A nanobody against a Bacteroidota translation initiation factor

The starting design was a 121-residue nanobody seated against the helices and adjoining loops of a translation initiation factor from Bacteroidota. All structures and binding effects here are model predictions, and experiments might show something different.

Target sequence: MVYSTDPDFDFSTPDEEVEELPPEAQPLRIRLDRKGRKGKEVTLVSGFVGPEGRLQELGKWLKGQCGTGGSVKEGEILLQGDHREKVLQLLLKNGYAKTRKQG

Starting design: EVQLLESGGGLVQPGGSLRLSCAASGFTEDTGYQSWVRQAPGKGPEWVSGITFELGFTYYADSVKGRFTISRDNSKNTLYLQMNSLRAEDTAVYYCARGVVDEGYTPSYYRGQGTLVTVSS

Computed backbone of the complex, before any changes:
């Protein structure tokens, strides 16, 4: 990876330039959101520090574990429905020890 | 009760390879995060590499990227560290560690006795 970027250019080198924290250092936060959703709830996981591709993998895994739809947008994982407690337990059990519900 | 047992250390020349193993017993769940931490003589502990159980995400300190590979055999409850292109600065006691979160939010961290790796020309 010789062309990366190191210095002064920032174009199109994707999430590989973002330094990823190990799980025990990730400051993940879980919140429920209903804004703009006409009474439908989503679970949001924020605070991830690392490449977008890794966040997408984590999101895919959480989506499968919760049996729900979801996406990764703007640095957050979105899961349809209120899965806050299940997501917390899954993350804690998999080494994301600083994960908290936001409240 | 719970135990982590490291093995595979030894004396090796620079440029050589070693494979460390960490056998786990007594844990009731096959979930969590395991890591390798090393401590060189006269220095503090240094995190080397980590892996999540179910996700299989791997993490490396910059000092070992491209040379070390962490892996886990879930059926054998065993963690591995393949160390290639070893250098004198890799000389240390290597410990495997496991963080689990049971009842509530407080993580518990377990560590084995360590295995010595000496890289000497």
């Amino acid at each position: 990876m010789v062309y990366s970027t190191d210095p002064d250019f920032d174009f199109s080198t994707p999430d590989e330039e973002v330094e990823e924290l190990p799980p025990e250092a990730q400051p993940l936060r879980i919140r429920l959101d209903r804004k703009g959703r006409k009474g439908k709830e989503v679970t949001l996981v924020s605070g991830f520090v690392g490449p977008e591709g890794r966040l997408q993998e984590l999101g895919k895994w959480l989506k499968g574990q919760c049996g729900t739809g979801g996406s990764v947008k703007e640095g957050e994982i979105l899961l349809q429905g209120d899965h806050r407690e299940k997501v917390l337990q899954l993350l804690l059990k998999n080494g994301y020890a600083k994960t908290r519900k936001q409240g | 009760e719970v135990q982590l047992l490291e093995s595979g250390g030894g004396l090796v020349q620079p440029g050589g390879s070693l494979r460390l193993s960490c056998a786990a017993s007594g844990f009731t769940e096959d979930t969590g995060y395991q890591s390798w931490v090393r401590q060189a003589p006269g220095k503090g502990p240094e995190w080397v590499s980590g892996i999540t159980f179910e996700l299989g995400f791997t993490y490396y300190a910059d000092s070992v990227k491209g040379r070390f590979t962490i892996s886990r055999d879930n059926s054998k409850n065993t963690l591995y560290l393949q160390m290639n292109s070893l250098r004198a600065e890799d000389t240390a006691v290597y410990y495997c560690a496991r963080g689990v979160v049971d009842e509530g939010y407080t993580p518990s961290y377990y560590r084995g006795q360590g295995t010595l790796v000496t890289v000497s020309s």

Residues are numbered sequentially along each chain, not by an antibody scheme. In CDR2, L55 lay against target L58 and W61, F57 against target R54, E57 and L58, and Y59 against target E20, P22 and P23. Y33 of CDR1 met target P23, E24 and G95, and framework W47 touched target P22. From CDR3, V101 and Y105 rested on target L92.

The first step, F57R+Y59N, ranked far worse than the start, which remained the current lead. Both rings had lain against the target, with Y59 also hydrogen-bonding to target R54. The variant could not be placed reliably, so lost aromatic packing is only a plausible cause, and neither change can be blamed alone.

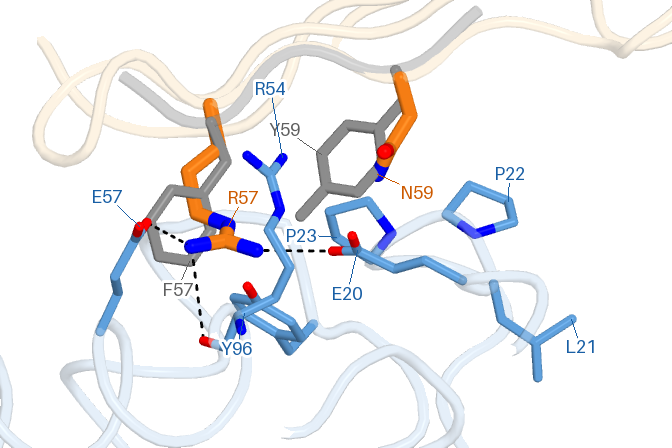
F57R+Y59N near target E20, P23, R54 and E57, with old side chains gray, new ones orange and target residues blue. Throughout, dashed lines are the polar contacts of just the one model drawn; only those that persist from model to model count as bonds in the text.

With F57W, predicted binding was essentially unchanged. Tryptophan kept the packing on target R54, E57 and L58 and added a hydrogen bond to E57, while binder L55 lost contact with target L58. The site apparently accepted a larger ring without net benefit, and phenylalanine stayed.

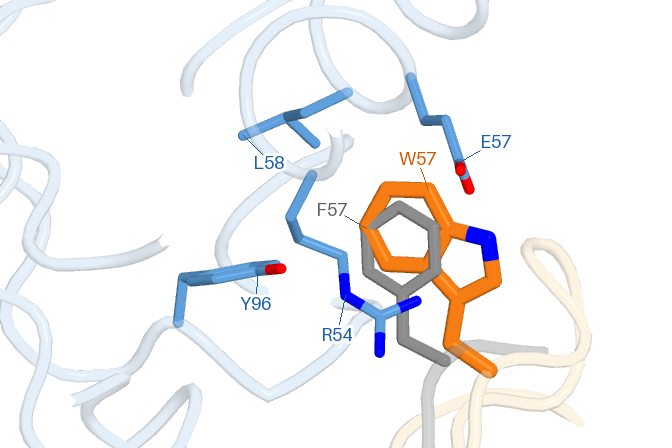
F57W beside target R54, E57 and L58.

F57I was predicted to diminish binding and was dropped. No dependable pose emerged, but a branched aliphatic chain may be a poor substitute for a flat ring spread across target R54, E57 and L58.

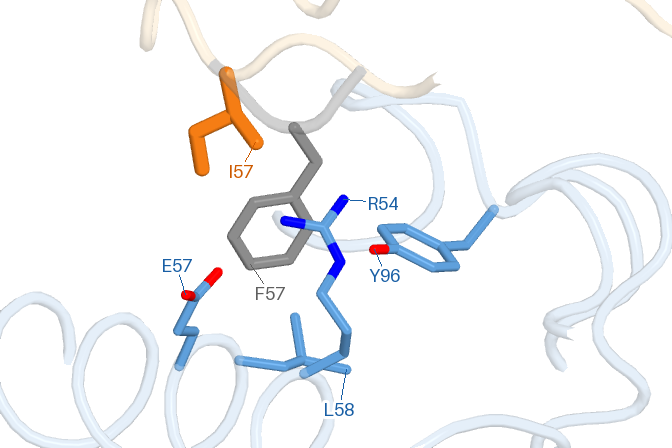
F57I beside target R54, E57 and L58.

Y109V, in CDR3, ranked level with the current lead and was not kept. Tyrosine had only grazed target E24, and valine found no steady partner. The pose shifted and binder E54 formed a salt bridge with target K93, to no evident advantage.

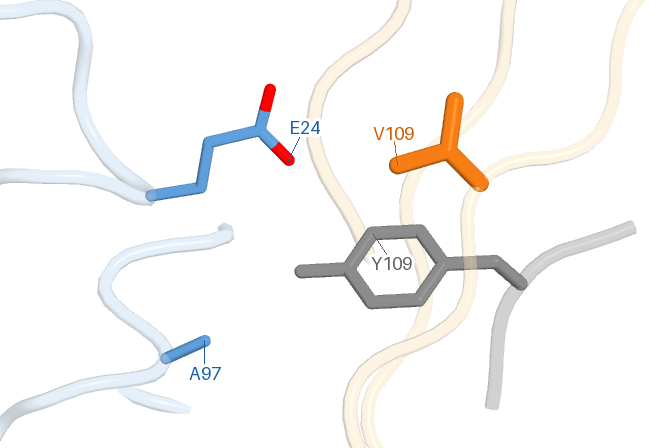
Y109V with target E24 and A97.

For T52S, in CDR2, the predicted effect was strongly positive, and the variant became the current lead. Threonine had scarcely reached target P23 and N94, whereas serine hydrogen-bonded to the N94 backbone. Binder E54 also gained a salt bridge with target K93. Serine is threonine without its methyl group, whose removal probably let the hydroxyl approach the target's main chain.

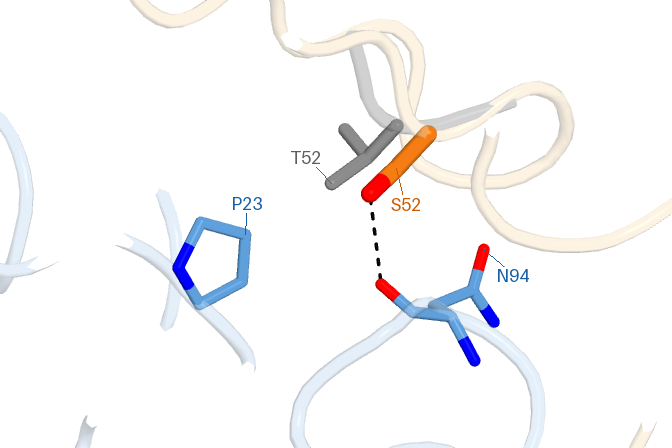
T52S near target P23 and N94.

L55I+F57R ranked lower than this new lead and was set aside. Isoleucine kept target W61 and N94, but both changed positions lost target L58. Arginine formed a salt bridge with target E57 while also approaching the positive target R54. Repulsion and lost nonpolar contact may together have outweighed the ion pair.

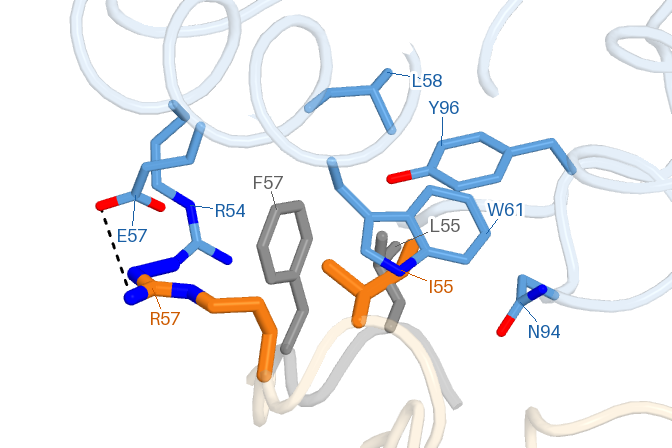
L55I+F57R among target R54, E57, L58 and W61.

Predicted binding was sharply reduced by Y33N, so tyrosine was retained. Asparagine preserved the hydrogen bond to target E24 but not the ring's packing on target P23, E24 and G95. The pose moved, separating binder W47 from target P22 and undoing the bonds gained with T52S. The ring therefore seemed to help seat the whole nanobody.

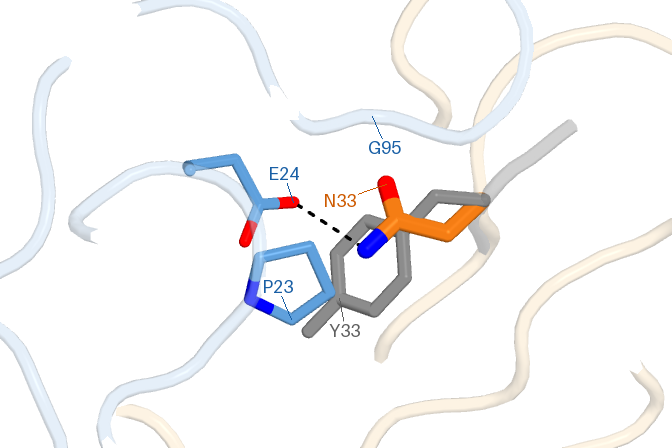
Y33N near target P23, E24 and G95, with the old binder laid onto the new pose.

F57Y+Y59H ranked far lower and was discarded. Y57 hydrogen-bonded to the backbone of target R54 but left target L58. The smaller H59 still met target E20 and P23, yet lost the contact with target R54 and the hydrogen bond to target Y96 that tyrosine made in the current lead. The bonds gained with T52S also disappeared. Aromatic character alone was apparently insufficient, although the two changes cannot be separated.

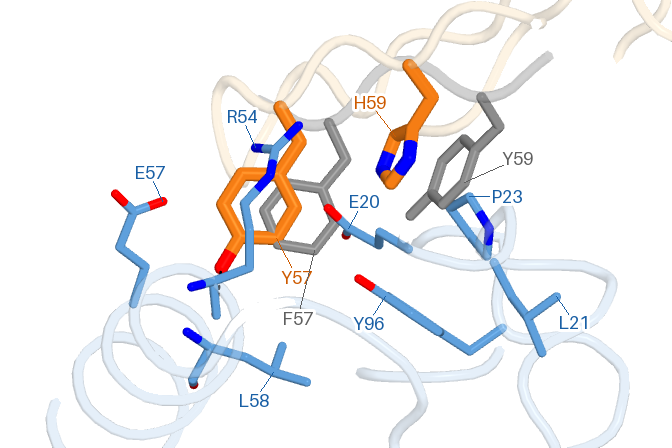
F57Y+Y59H among target E20, P23, R54, L58 and Y96.

Y105W had a roughly neutral predicted effect and was not adopted. The larger ring traded target L92 for Q89, a turn away on the same helix. Binder E54 lost its salt bridge to target K93, suggesting that this ion pair was not decisive.

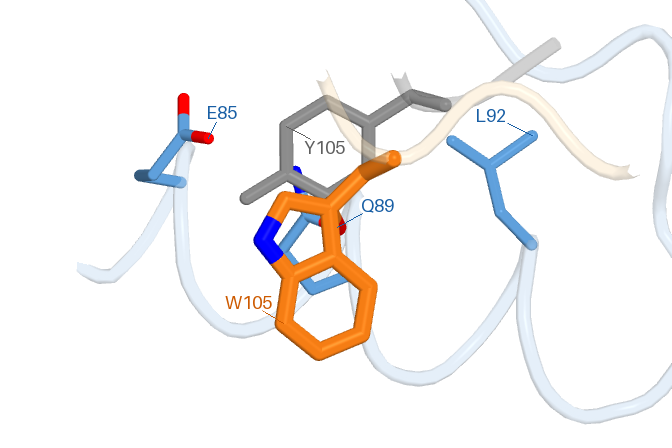
Y105W beside target E85, Q89 and L92.

F57V was predicted to diminish binding greatly, and the current lead stood. Valine only brushed target R54 and E57 and missed L58, presumably being too short to span the patch that phenylalanine covered. Binder S52 also exchanged its hydrogen bond to the target N94 backbone for another with the same residue.

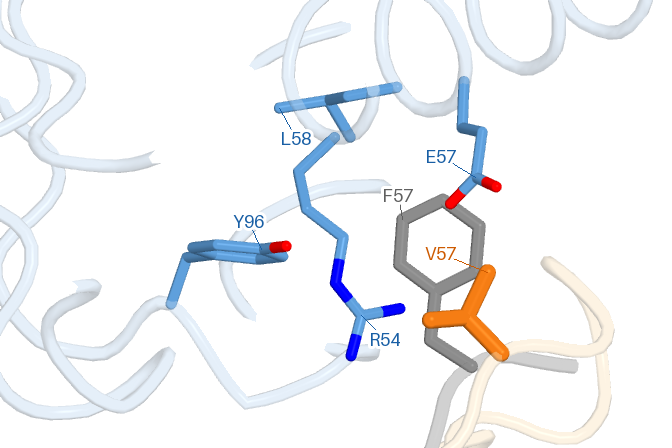
F57V beside target R54, E57 and L58.

G32Q, in CDR1, was predicted to boost binding and joined T52S in the current lead. Glycine had made only marginal contact with target K93, while glutamine lay against both K93 and N94. Binder E54 also settled against target W61. The added side chain probably filled space that glycine had left empty at the end of the target helix.

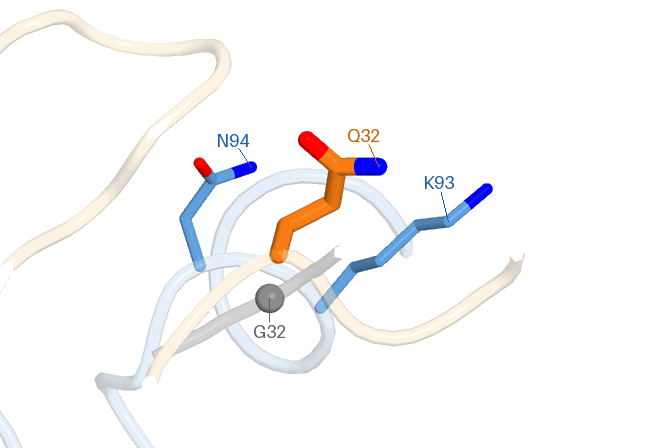
G32Q near target K93 and N94.

Y105W, tried again with Q32 present, left predicted binding about the same. Tryptophan kept target Q89 and L92 and reached K93, but gave up tyrosine's hydrogen bond to Q89. Gain and loss may have cancelled, and tyrosine stayed.

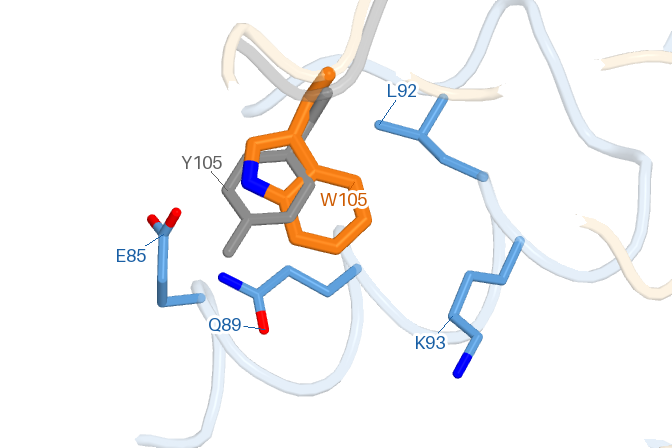
Y105W beside target Q89, L92 and K93.

The predicted effect of Q32D was negative, so glutamine was kept. Aspartate maintained the packing on target K93 and N94 and even added a salt bridge and a main-chain hydrogen bond with K93. These local contacts do not explain the result. The cost may have arisen elsewhere, since binder Y105 lost its hydrogen bond to target Q89 and binder S52 rearranged its bond to target N94.

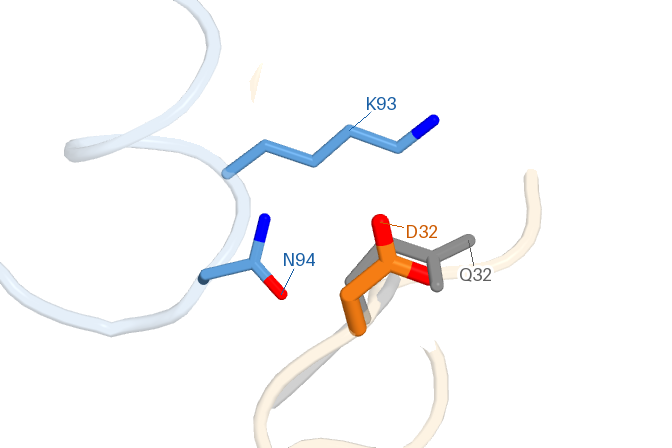
Q32D near target K93 and N94.

L55K ranked much worse and was rejected. Lysine still touched target W61, but lacked leucine's contact with target L58 and its backbone hydrogen bond to target N94. Binder Q32 also slipped from target K93, and binder F57 from target R54. A flexible, charged chain appeared ill suited to this largely nonpolar patch.

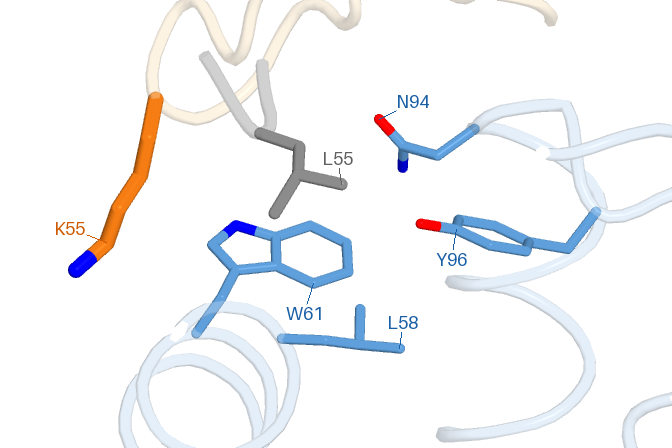
L55K among target L58, W61 and N94.

Predicted binding improved with Y59W+G99L, and both changes entered the current lead. Tryptophan stayed on target E20 and P23, packed against target Y96 in place of R54, and hydrogen-bonded to E20 in place of Y96. In CDR3, L99 lightly touched target G95 and A97, where glycine had made no lasting contact. The broad indole may fit these loops well, but the step did not isolate either change.

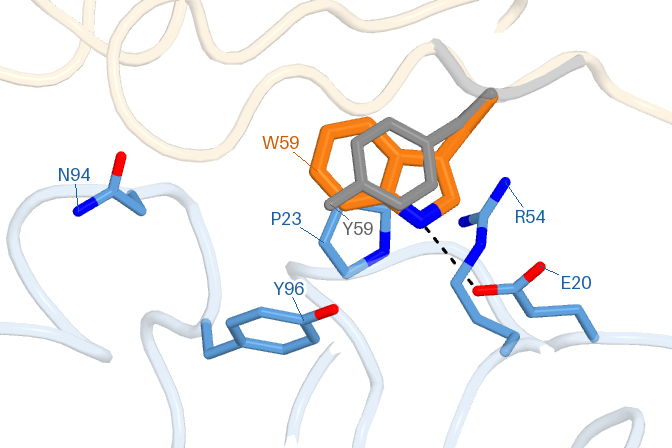
Y59W among target E20, P23, R54 and Y96.

P107V ranked about even with the current lead and was not carried forward. Proline, which began against target A97, by now had no stable contact, and valine merely skimmed target L92 and A97. The position seemed peripheral.

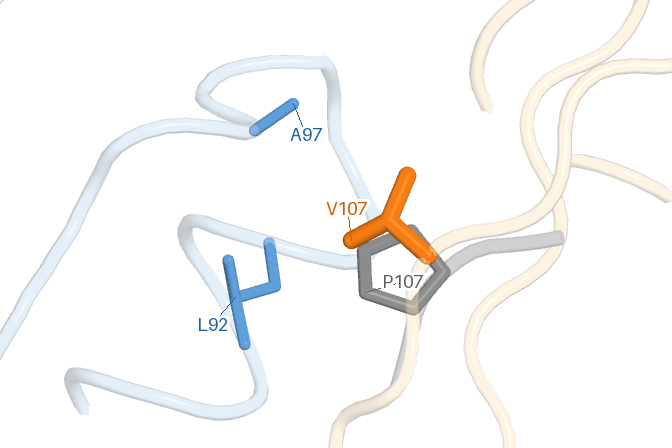
P107V near target L92 and A97.

W59D had a strongly negative predicted effect, and tryptophan remained. The variant's placement was too uncertain to assign contacts. It removed the ring that had covered target E20, P23 and Y96, and probably brought a negative charge close to target E20.

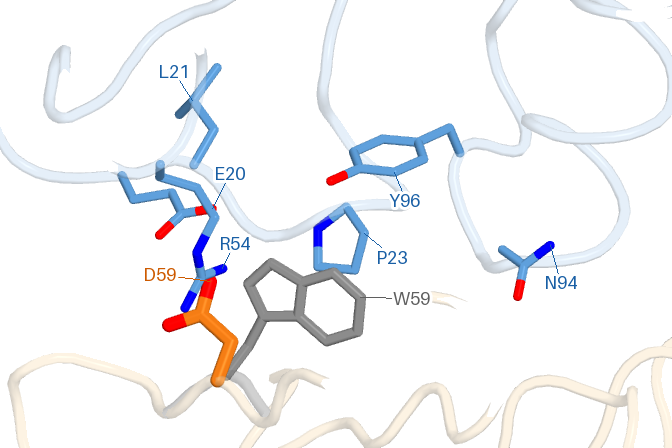
W59D near target E20, P23 and Y96, with the variant laid onto the earlier design's pose.

The best design overall carried G32Q+T52S+Y59W+G99L. It ranked far higher than the start, and its interface was predicted with confidence.

Final design: EVQLLESGGGLVQPGGSLRLSCAASGFTEDTQYQSWVRQAPGKGPEWVSGISFELGFTWYADSVKGRFTISRDNSKNTLYLQMNSLRAEDTAVYYCARLVVDEGYTPSYYRGQGTLVTVSS

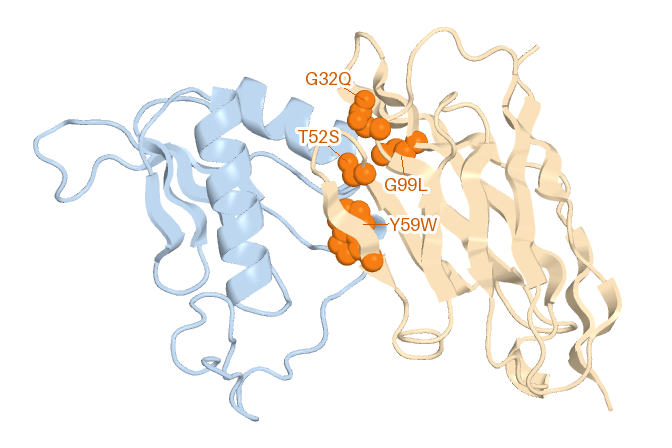
The final complex, with the target pale blue, the binder pale orange and side chains that differ from the start as orange spheres.

Against this target, the predictions favor an interface carried by binder Y33 and CDR2. They prefer tyrosine at 33 over target P23, E24 and G95, leucine at 55 against target L58 and W61, phenylalanine or tryptophan at 57 reaching target L58, and a large aromatic at 59 on target E20 and P23, with tryptophan ranking best in the company of binder L99. Around target K93 and N94, they favor neutral polar side chains: a small serine at binder position 52 and glutamine at 32. Binder positions 105, 107 and 109 tolerated the changes tried. The predictions argue against shrinking the rings at binder positions 33, 57 and 59, and against the charges tried at 32, 55, 57 and 59, even where a salt bridge could form.